Mutations in a nanobody against a Pedobacter nuclease superfamily protein

The target is a PD-(D/E)XK nuclease superfamily protein from Pedobacter.

Target sequence: MTADKLLNFFKLKAPQIVNASSTGAGWEIWLQTELILALREANQGYSGARELPYPSPLSKSRLDIGIGHNQEYYAIEMKVESAFKAKPFLSRILKDVTKIGYYSVQGSPVKLTKYVVGIAYGVAAKAQMKQYSVDNAGQVGYCEQNGLGILLILVP

Starting nanobody, numbered sequentially rather than by an antibody scheme: QVQLQESGGGLVQPGGSLRLSCAASGFTSSILYMGWFRQAPGKEREFVAASDVYFGIANYADSVKGRFTISTDNAKNTVYLQMNSLNSGDTAVYYCAAGTGVSPSSIRSQPDLYWGQGTQVTVSS

This is the structural model for those sequences.
């Protein structure tokens, strides 16, 4: 799974994300499930699970999505904008960047790729996300689709 | 874009303590890590300690483990270094550093860090 494939999934889902966001709580979990189901339907040998445990020092935390494919592992944290949060949306994304930095997979040496995804529709949040991608070109991609801002961060 | 201002350096006797402070200003919302480096005369700048600003998980150079403690105050965009049991090997200019890169390991390797001007710590009998 490449960064471009992951970004394309969210771009294709943007109309459904806009519709789901108007229904209230629970749609972040729905979007995580949709990603896993889309990988299964592609019949490309992907496996996926939600809410995987972090190792120490963050053993009480859970990873949103873990994906396995051809001896490679992908860890994904996903954040969607909520109208009622006191903190700026970008800082909630950057907390996830810090969190996923502590994620690891037990066992033999495996290739682990880490992504953080932020999805926003507020003007201020989108402007901050766009500026962040300019400041971090090469590790951070940003696009807009159907009025959504989609930020994809590759965490080494 | 990010400015760092250190304080708290000075002269101290062996076995003594100092507390360094570093306040960040400018685009502080992009800071993921803050830390301390030091440079003794005739030596290269070396890593001392760093902490992430969200979870407060710290790492230390082996030479300071158990003697130094790093902490952060996100409300003030400030990092502290409590230095205990100081010895002559701790004499150096101490530099505050801030990282906006997306990996904790990048602060140890010193690419693309923001730097303070440094504060002198002198340990002498």
């Amino acid at each position: 799974m490449t960064a471009d494939k992951l970004l394309n999934f969210f771009k294709l889902k943007a109309p459904q994300i806009v519709n789901a966001s108007s229904t209230g709580a629970g749609w972040e979990i729905w979007l995580q499930t949709e990603l896993i189901l889309a990988l299964r339907e592609a019949n490309q040998g992907y496996s996926g699970a939600r809410e995987l445990p972090y190792p120490s020092p963050l053993s009480k935390s859970r990873l949103d999505i873990g994906i396995g494919h051809n001896q490679e592992y992908y860890a994904i944290e996903m954040k969607v904008e909520s109208a009622f949060k006191a903190k700026p949306f970008l800082s909630r994304i950057l907390k996830d960047v810090t969190k996923i930095g502590y994620y690891s997979v037990q066992g033999s040496p495996v290739k682990l790729t880490k992504y953080v995804v932020g999805i926003a529709y507020g003007v201020a949040a989108k402007a901050q996300m766009k500026q962040y991608s300019v400041d971090n070109a090469g590790q951070v991609g940003y696009c807009e689709q159907n009025g959504l801002g989609i930020l994809l961060i590759l965490v080494p | 874009q990010v400015q760092l201002q250190e304080s708290g350096g000075g002269l101290v006797q062996p076995g003594g303590s100092l507390r360094l402070s570093c306040a960040a200003s400018g685009f502080t919302s992009s800071i993921l890590y803050m830390g301390w480096f030091r440079q003794a005369p005739g030596k290269e700048r070396e890593f001392v300690a760093a902490s992430d600003v969200y979870f407060g998980i710290a790492n230390y150079a082996d030479s300071v483990k158990g003697r130094f403690t790093i902490s952060t105050d996100n409300a003030k965009n400030t990092v502290y270094l409590q230095m205990n049991s100081l010895n002559s090997g701790d004499t150096a200019v101490y530099y505050c550093a801030a990282g906006t890169g997306v990996s904790p390991s990048s602060i140890r390797s010193q690419p693309d860090l923001y730097w303070g001007q440094g504060t002198q710590v002198t340990v002498s009998s």

Every structure and effect here comes from computer prediction, with nothing measured in a laboratory.

With the starting nanobody as the template, what is the effect of S29L in CDR1 together with D52N in CDR2?

Result: The predicted effect is strongly negative. In the template, binder Ser29 has no stable contact, while Asp52 rests against target Thr98 and Tyr102 and hydrogen-bonds to the latter. The variant cannot be placed reliably on the target. Losing the aspartate's charge may weaken that bond, but the two mutations cannot be separated.

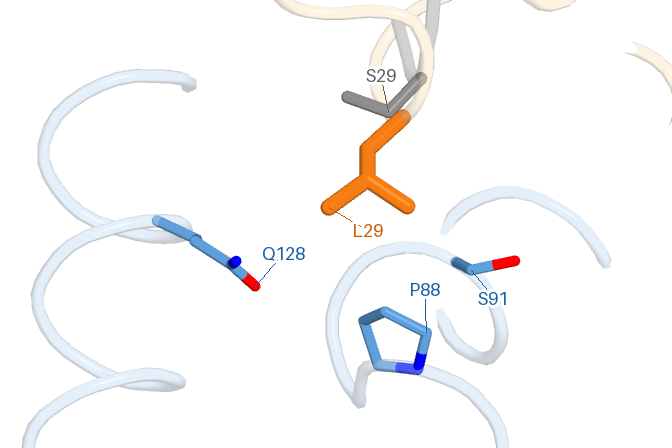
S29L near target Pro88, Ser91 and Gln128, with the old side chain gray, the new one orange and target residues blue. Only one of the repeated predictions is pictured each time, with dashes for its possible hydrogen bonds; some don't hold up in repeat predictions, and the text doesn't count them.

What happens with L32F in CDR1 and F55L in CDR2?

Result: The predicted effect is neutral, so the template stays. Binder Phe32 keeps the leucine's contact with target Leu94 and adds Val97. Binder Leu55, like the phenylalanine, meets target Leu58, Lys95, Thr98 and Lys99, and it also reaches Tyr102. Both sites seem to tolerate another hydrophobic side chain, although opposing effects could be cancelling.

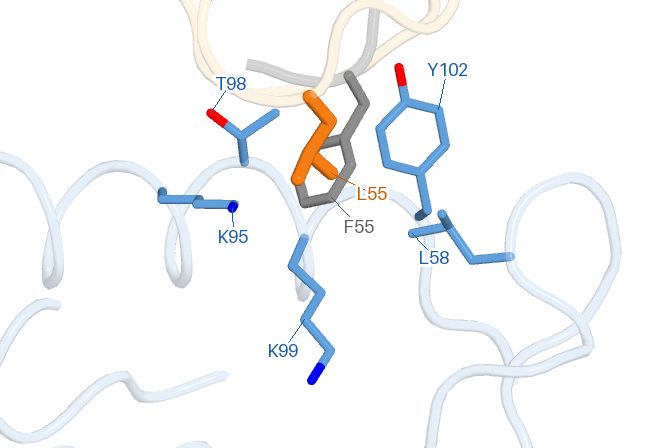
F55L among target Leu58, Lys95, Thr98, Lys99 and Tyr102.

How does S29L fare alongside Y54G in CDR2?

Result: This pair has a negative predicted effect. Binder Leu29 gains a contact with target Pro88. However, binder Tyr54 lies across target Leu94, Lys95 and Thr98, whereas glycine only grazes Lys95. Stripping the ring from this helix probably costs more than the leucine can return.

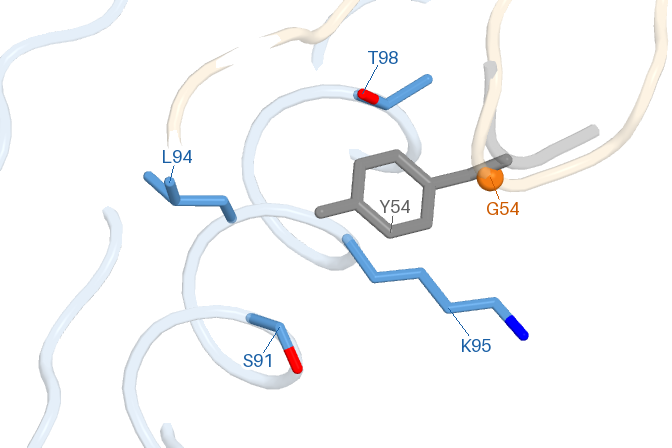
Y54G beside target Ser91, Leu94, Lys95 and Thr98.

What does Y33F in CDR1 do alone?

Result: The prediction is essentially unchanged, and the mutation is not kept. Binder Tyr33 brushes target Thr98, and phenylalanine brushes both Thr98 and Tyr102. Binder Tyr54 also gains a hydrogen bond to the backbone of target Ser91. The hydroxyl at position 33 appears to contribute little.

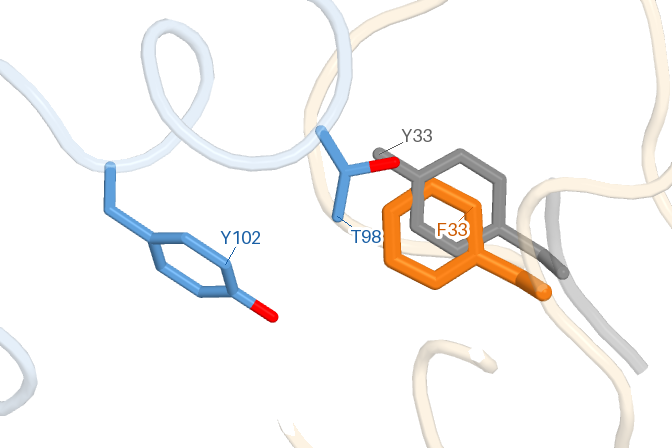
Y33F with target Thr98 and Tyr102.

What follows from S30T in CDR1 plus V102P in CDR3?

Result: The predicted effect is positive, and this variant becomes the template. Binder Ser30 only skims target Leu94, while Thr30 settles against target Tyr132. Binder Pro102 keeps the valine's contacts with target Gln139 and Ile153 and adds Asn136, and binder Pro104 now meets target Pro156. Threonine's extra methyl group and proline's stiffening of the loop could each contribute.

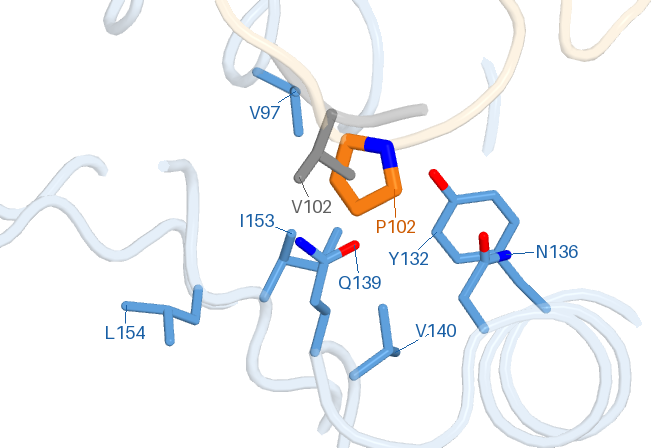
V102P with nearby target residues, including Val97, Asn136, Gln139 and Ile153.

How does this template respond to S29I in CDR1?

Result: The mutation has a positive predicted effect and is carried forward. Binder Ser29 has only a glancing contact with target Leu94, but isoleucine fits against target Pro88 and Ser91, where a loop leads into a helix. The gain belongs to this mutation alone, probably because the larger hydrocarbon side chain covers the nonpolar proline ring.

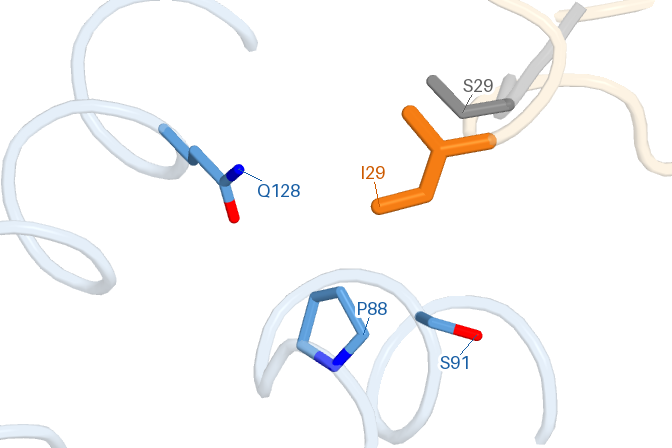
S29I beside target Pro88, Ser91 and Gln128.

What about I29V at the same position?

Result: Here the predicted effect is strongly negative, so Ile29 stays. Valine is just one carbon smaller, yet it loses the contacts with target Pro88 and Ser91, and binder Thr30 comes away from target Tyr132. The reach of isoleucine may help seat this whole stretch of CDR1.

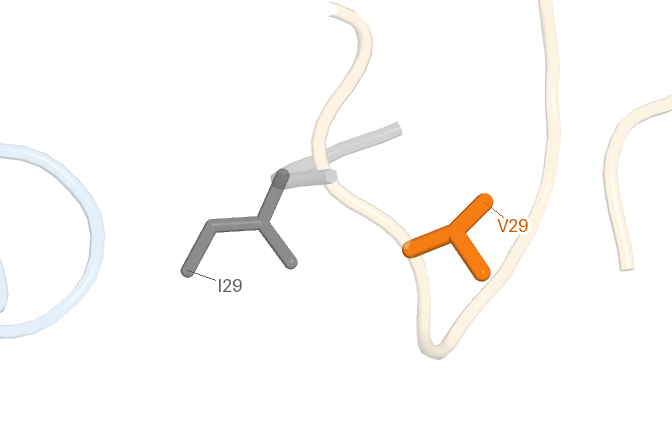
I29V, with the previous binder overlaid on the variant's pose.

What do G101R and S103G, both in CDR3, do together?

Result: Their predicted effect is positive, and both enter the template. Binder Gly101 lightly touches target Tyr132 and Asn136, and arginine is just as light on Asn136 and Gln139. Binder Gly103 skims target Val155 and Pro156, where serine has no lasting contact. Binder Pro102 trades target Asn136 for Val97, and framework Lys76 comes near the like charge of target Lys87. These contacts do not clearly explain the gain, though glycine's flexibility may let the loop settle differently.

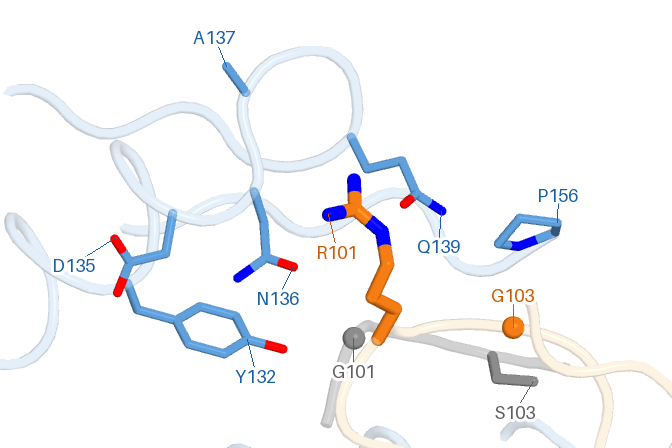
G101R and S103G with target residues including Tyr132, Asn136, Gln139 and Pro156.

What is the outcome of L32T in CDR1 with R101Q in CDR3?

Result: A strongly negative effect is predicted. Binder Leu32 sits against target Leu94, while the smaller, more polar threonine only grazes Leu94 and Thr98. Binder Gln101 remains peripheral, brushing target Tyr132 and Asn136, and binder Pro102 loses target Val97. Poorer hydrophobic packing is a plausible cause, but removing the arginine may matter too.

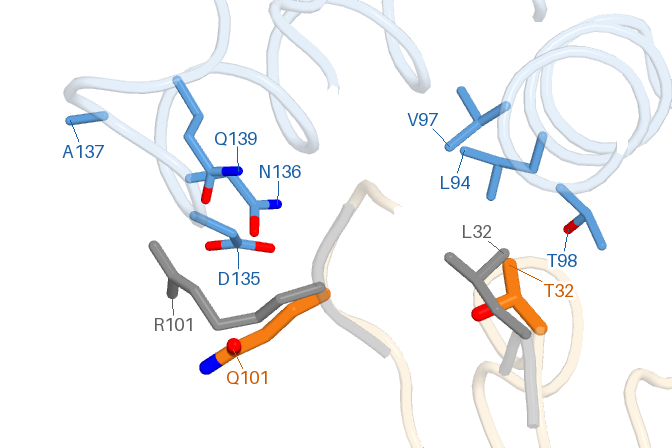
L32T and R101Q with target residues including Leu94, Val97, Thr98 and Asn136.

How do F55Y in CDR2 and R101D in CDR3 affect the design?

Result: The predicted effect is strongly negative. Binder Tyr55 retains target Leu58 but gives up Lys95, Thr98 and Lys99, and binder Asp101 loses even the arginine's light contacts. The nanobody shifts, separating its Ile29 from target Ser91 and its Pro102 from target Val97. The added hydroxyl, the charge reversal or both could be responsible.

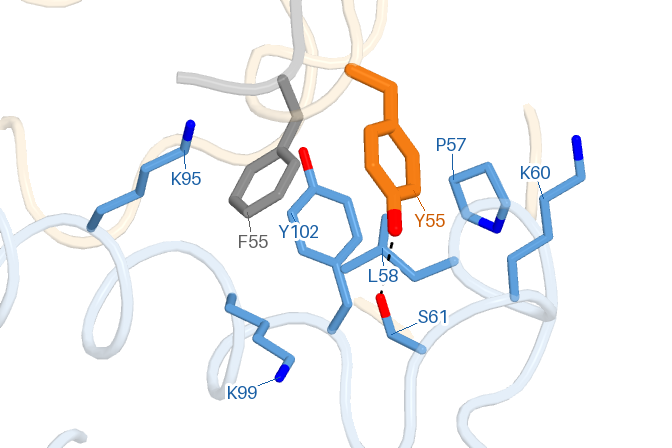
F55Y with target residues including Pro57, Leu58, Lys95 and Lys99.

What comes of pairing I29L in CDR1 with P102G in CDR3?

Result: The effect is predicted to be negative. Binder Leu29 meets target Pro88, Leu90 and Ser91, just as isoleucine does in this template. Binder Pro102 lies against target Val97 and Ile153 and hydrogen-bonds through its backbone to Gln139, whereas glycine merely skims Val97, Val155 and Pro156. That makes the lost proline the likelier cause.

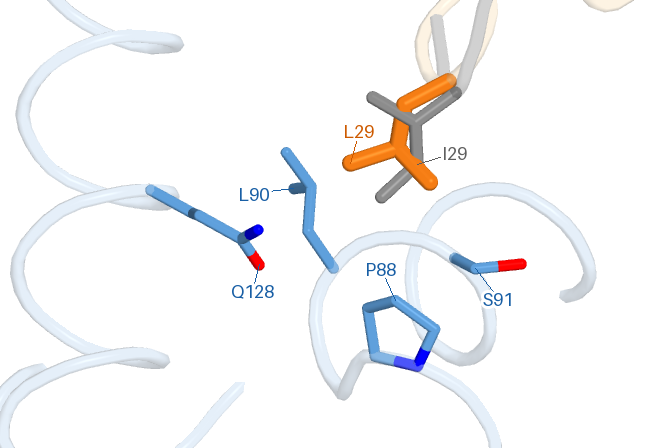
I29L near target Pro88, Leu90, Ser91 and Gln128.

What if T30S in CDR1 is combined with I57A in CDR2?

Result: The combination is negative in the prediction. Binder Ser30 still meets target Tyr132, which gains a hydrogen bond from the backbone of binder Thr100. Binder Ile57 spans target Pro57, Leu58 and Tyr102, but alanine reaches only Tyr102. Uncovering the two nonpolar loop residues may account for the decline.

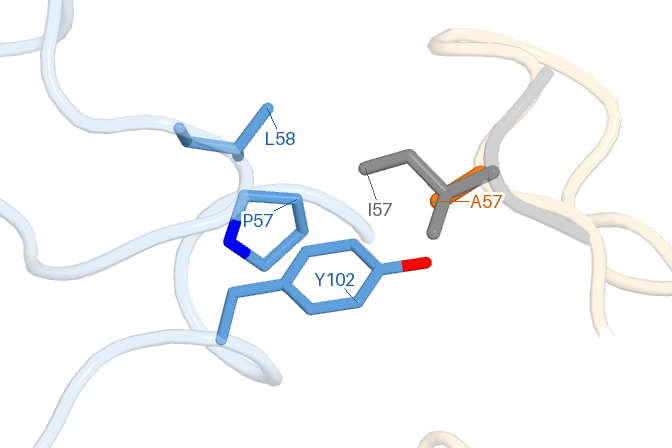
I57A facing target Pro57, Leu58 and Tyr102.

How does a variant with Y54F in CDR2 and S109P in CDR3 compare?

Result: Its predicted effect is negative. Binder Phe54 preserves the ring's contacts with target Leu94, Lys95 and Thr98, but lacks the hydroxyl that bonds to the backbone of target Ser91. Binder position 109 has no consistent contact before or after. The missing bond may matter, although proline could also alter the shape of CDR3.

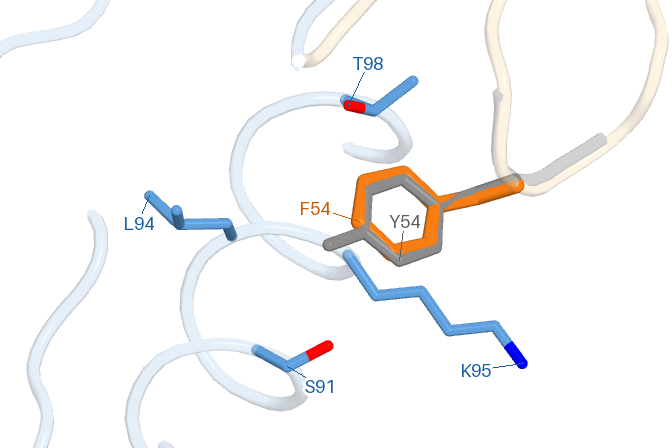
Y54F alongside target Ser91, Leu94, Lys95 and Thr98.

What happens when Y33F in CDR1 accompanies Y54H in CDR2?

Result: The predicted effect is neutral, and the template is retained. Binder position 33 stays marginal, brushing only target Tyr102. Binder His54 gives up target Leu94 and the Ser91 bond, but keeps Lys95 and Thr98 and hydrogen-bonds to Thr98. One polar contact may be standing in for another.

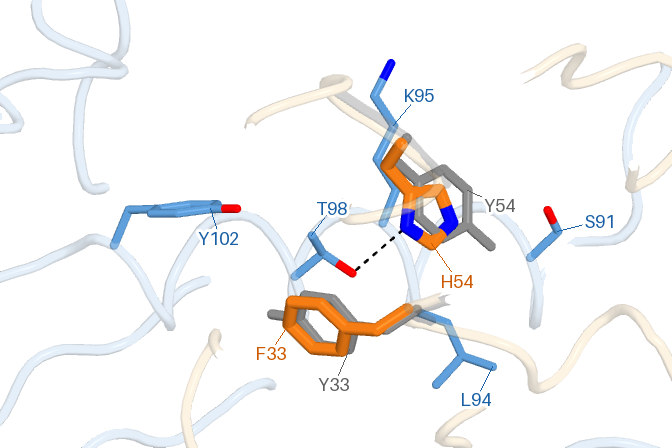
Y54H and Y33F with target Ser91, Leu94, Lys95, Thr98 and Tyr102.

What is the effect of Y54W in CDR2 with P102G in CDR3?

Result: The prediction shows a large negative effect. The bulkier binder Trp54 touches target Ser91, Lys95 and Thr98, but loses Leu94 and the hydrogen bond. Binder Gly102 holds none of the proline's contacts. A new hydrogen bond from binder Arg101 to target Asn136 apparently cannot offset losses in two loops.

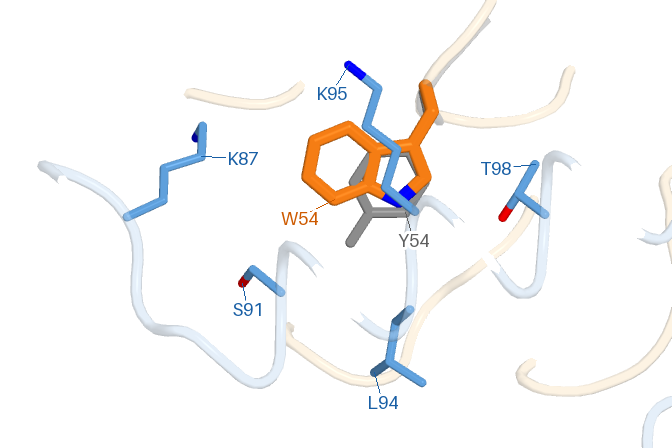
Y54W near target Lys87, Ser91, Leu94, Lys95 and Thr98.

How do L32Q in CDR1 and D52E in CDR2 fare?

Result: Together they have a strongly negative predicted effect. Binder Gln32 hydrogen-bonds to target Thr98 in place of the leucine's packing against Leu94. Binder Glu52 still touches target Thr98 but loses the aspartate's bond to Tyr102. Since the charge is preserved, length may matter at position 52, though the lost hydrophobic contact could equally be the cause.

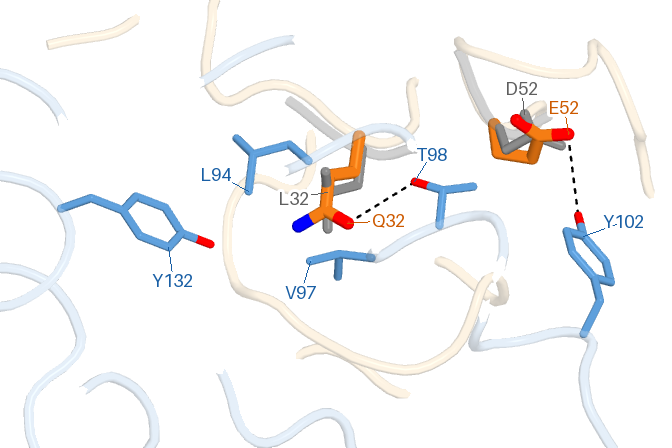
L32Q and D52E with target Leu94, Val97, Thr98, Tyr102 and Tyr132.

What do F55E in CDR2 and S105W in CDR3 bring?

Result: The predicted effect is strongly negative. Binder Glu55 keeps target Leu58 and Lys99 but loses Lys95 and Thr98. Binder Ser105 sits against target Gly101, whereas tryptophan finds no stable partner, and binder Asp52 stops packing against target Thr98. An acid might seem suited to the two lysines, but their hydrocarbon stems may be what position 55 uses.

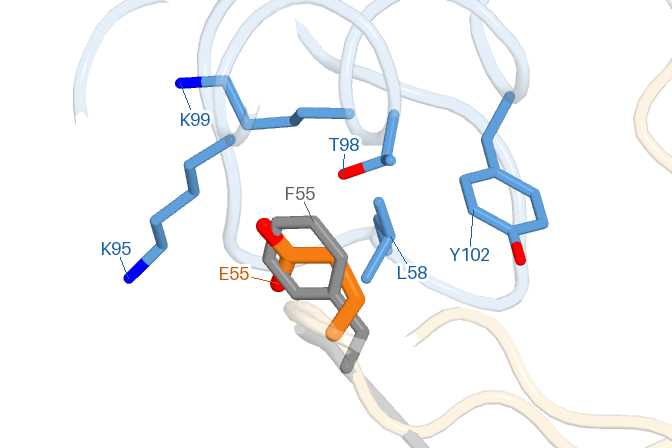
F55E among target Leu58, Lys95, Thr98, Lys99 and Tyr102.

What does P102L in CDR3 do by itself?

Result: A negative effect is predicted, so proline stays. Binder Leu102 touches target Gln139 and Ile153, but lacks the proline's contact with Val97 and its backbone hydrogen bond to Gln139. Hydrophobicity alone seems insufficient here, which suggests that proline's compact ring and constrained backbone position the loop.

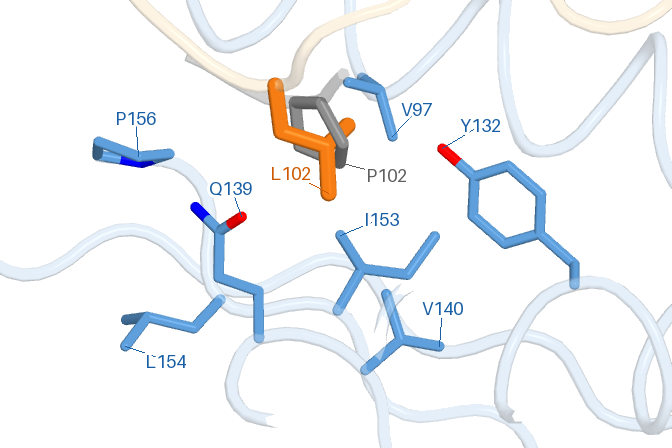
P102L with target residues including Val97, Gln139, Ile153 and Pro156.

The best design overall carries S29I, S30T, G101R, V102P and S103G. Their combined predicted effect relative to the start is strongly positive, and the interface is modelled with confidence.

Final sequence: QVQLQESGGGLVQPGGSLRLSCAASGFTITILYMGWFRQAPGKEREFVAASDVYFGIANYADSVKGRFTISTDNAKNTVYLQMNSLNSGDTAVYYCAAGTRPGPSSIRSQPDLYWGQGTQVTVSS

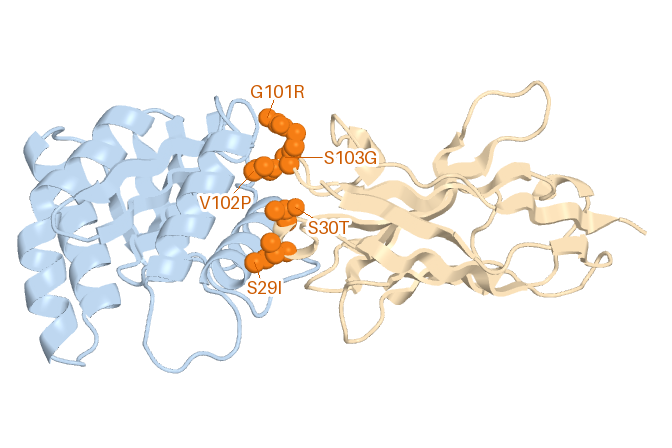
The whole final complex, with the target pale blue, the binder pale orange and side chains that differ from the start as orange spheres.

The predictions favor a binder that covers the target's helical face from Leu90 to Tyr102 with mostly nonpolar side chains and a few well-placed hydrogen bonds. In CDR1, that means isoleucine at 29 to reach target Pro88 and Ser91, and a hydrophobic residue at 32 against target Leu94, with Thr30 resting on target Tyr132. In CDR2, they favor Asp52 bonded to target Tyr102, a ring that can hydrogen-bond at 54 (tyrosine or histidine), phenylalanine or leucine at 55, and isoleucine at 57 over target Pro57 and Leu58. In CDR3, they favor Pro102 against target Val97, Gln139 and Ile153, flanked by Arg101 and Gly103, with the small Ser105 beside target Gly101.

The clearest binder residues to avoid in these predictions are valine at 29 and leucine at 102, each tested alone. Paired mutations also argue, less directly, against polar residues at 32, asparagine or glutamate at 52, glycine, phenylalanine or tryptophan at 54, and tyrosine or glutamate at 55. The same caution applies to alanine at 57, glutamine or aspartate at 101, glycine at 102 and tryptophan at 105.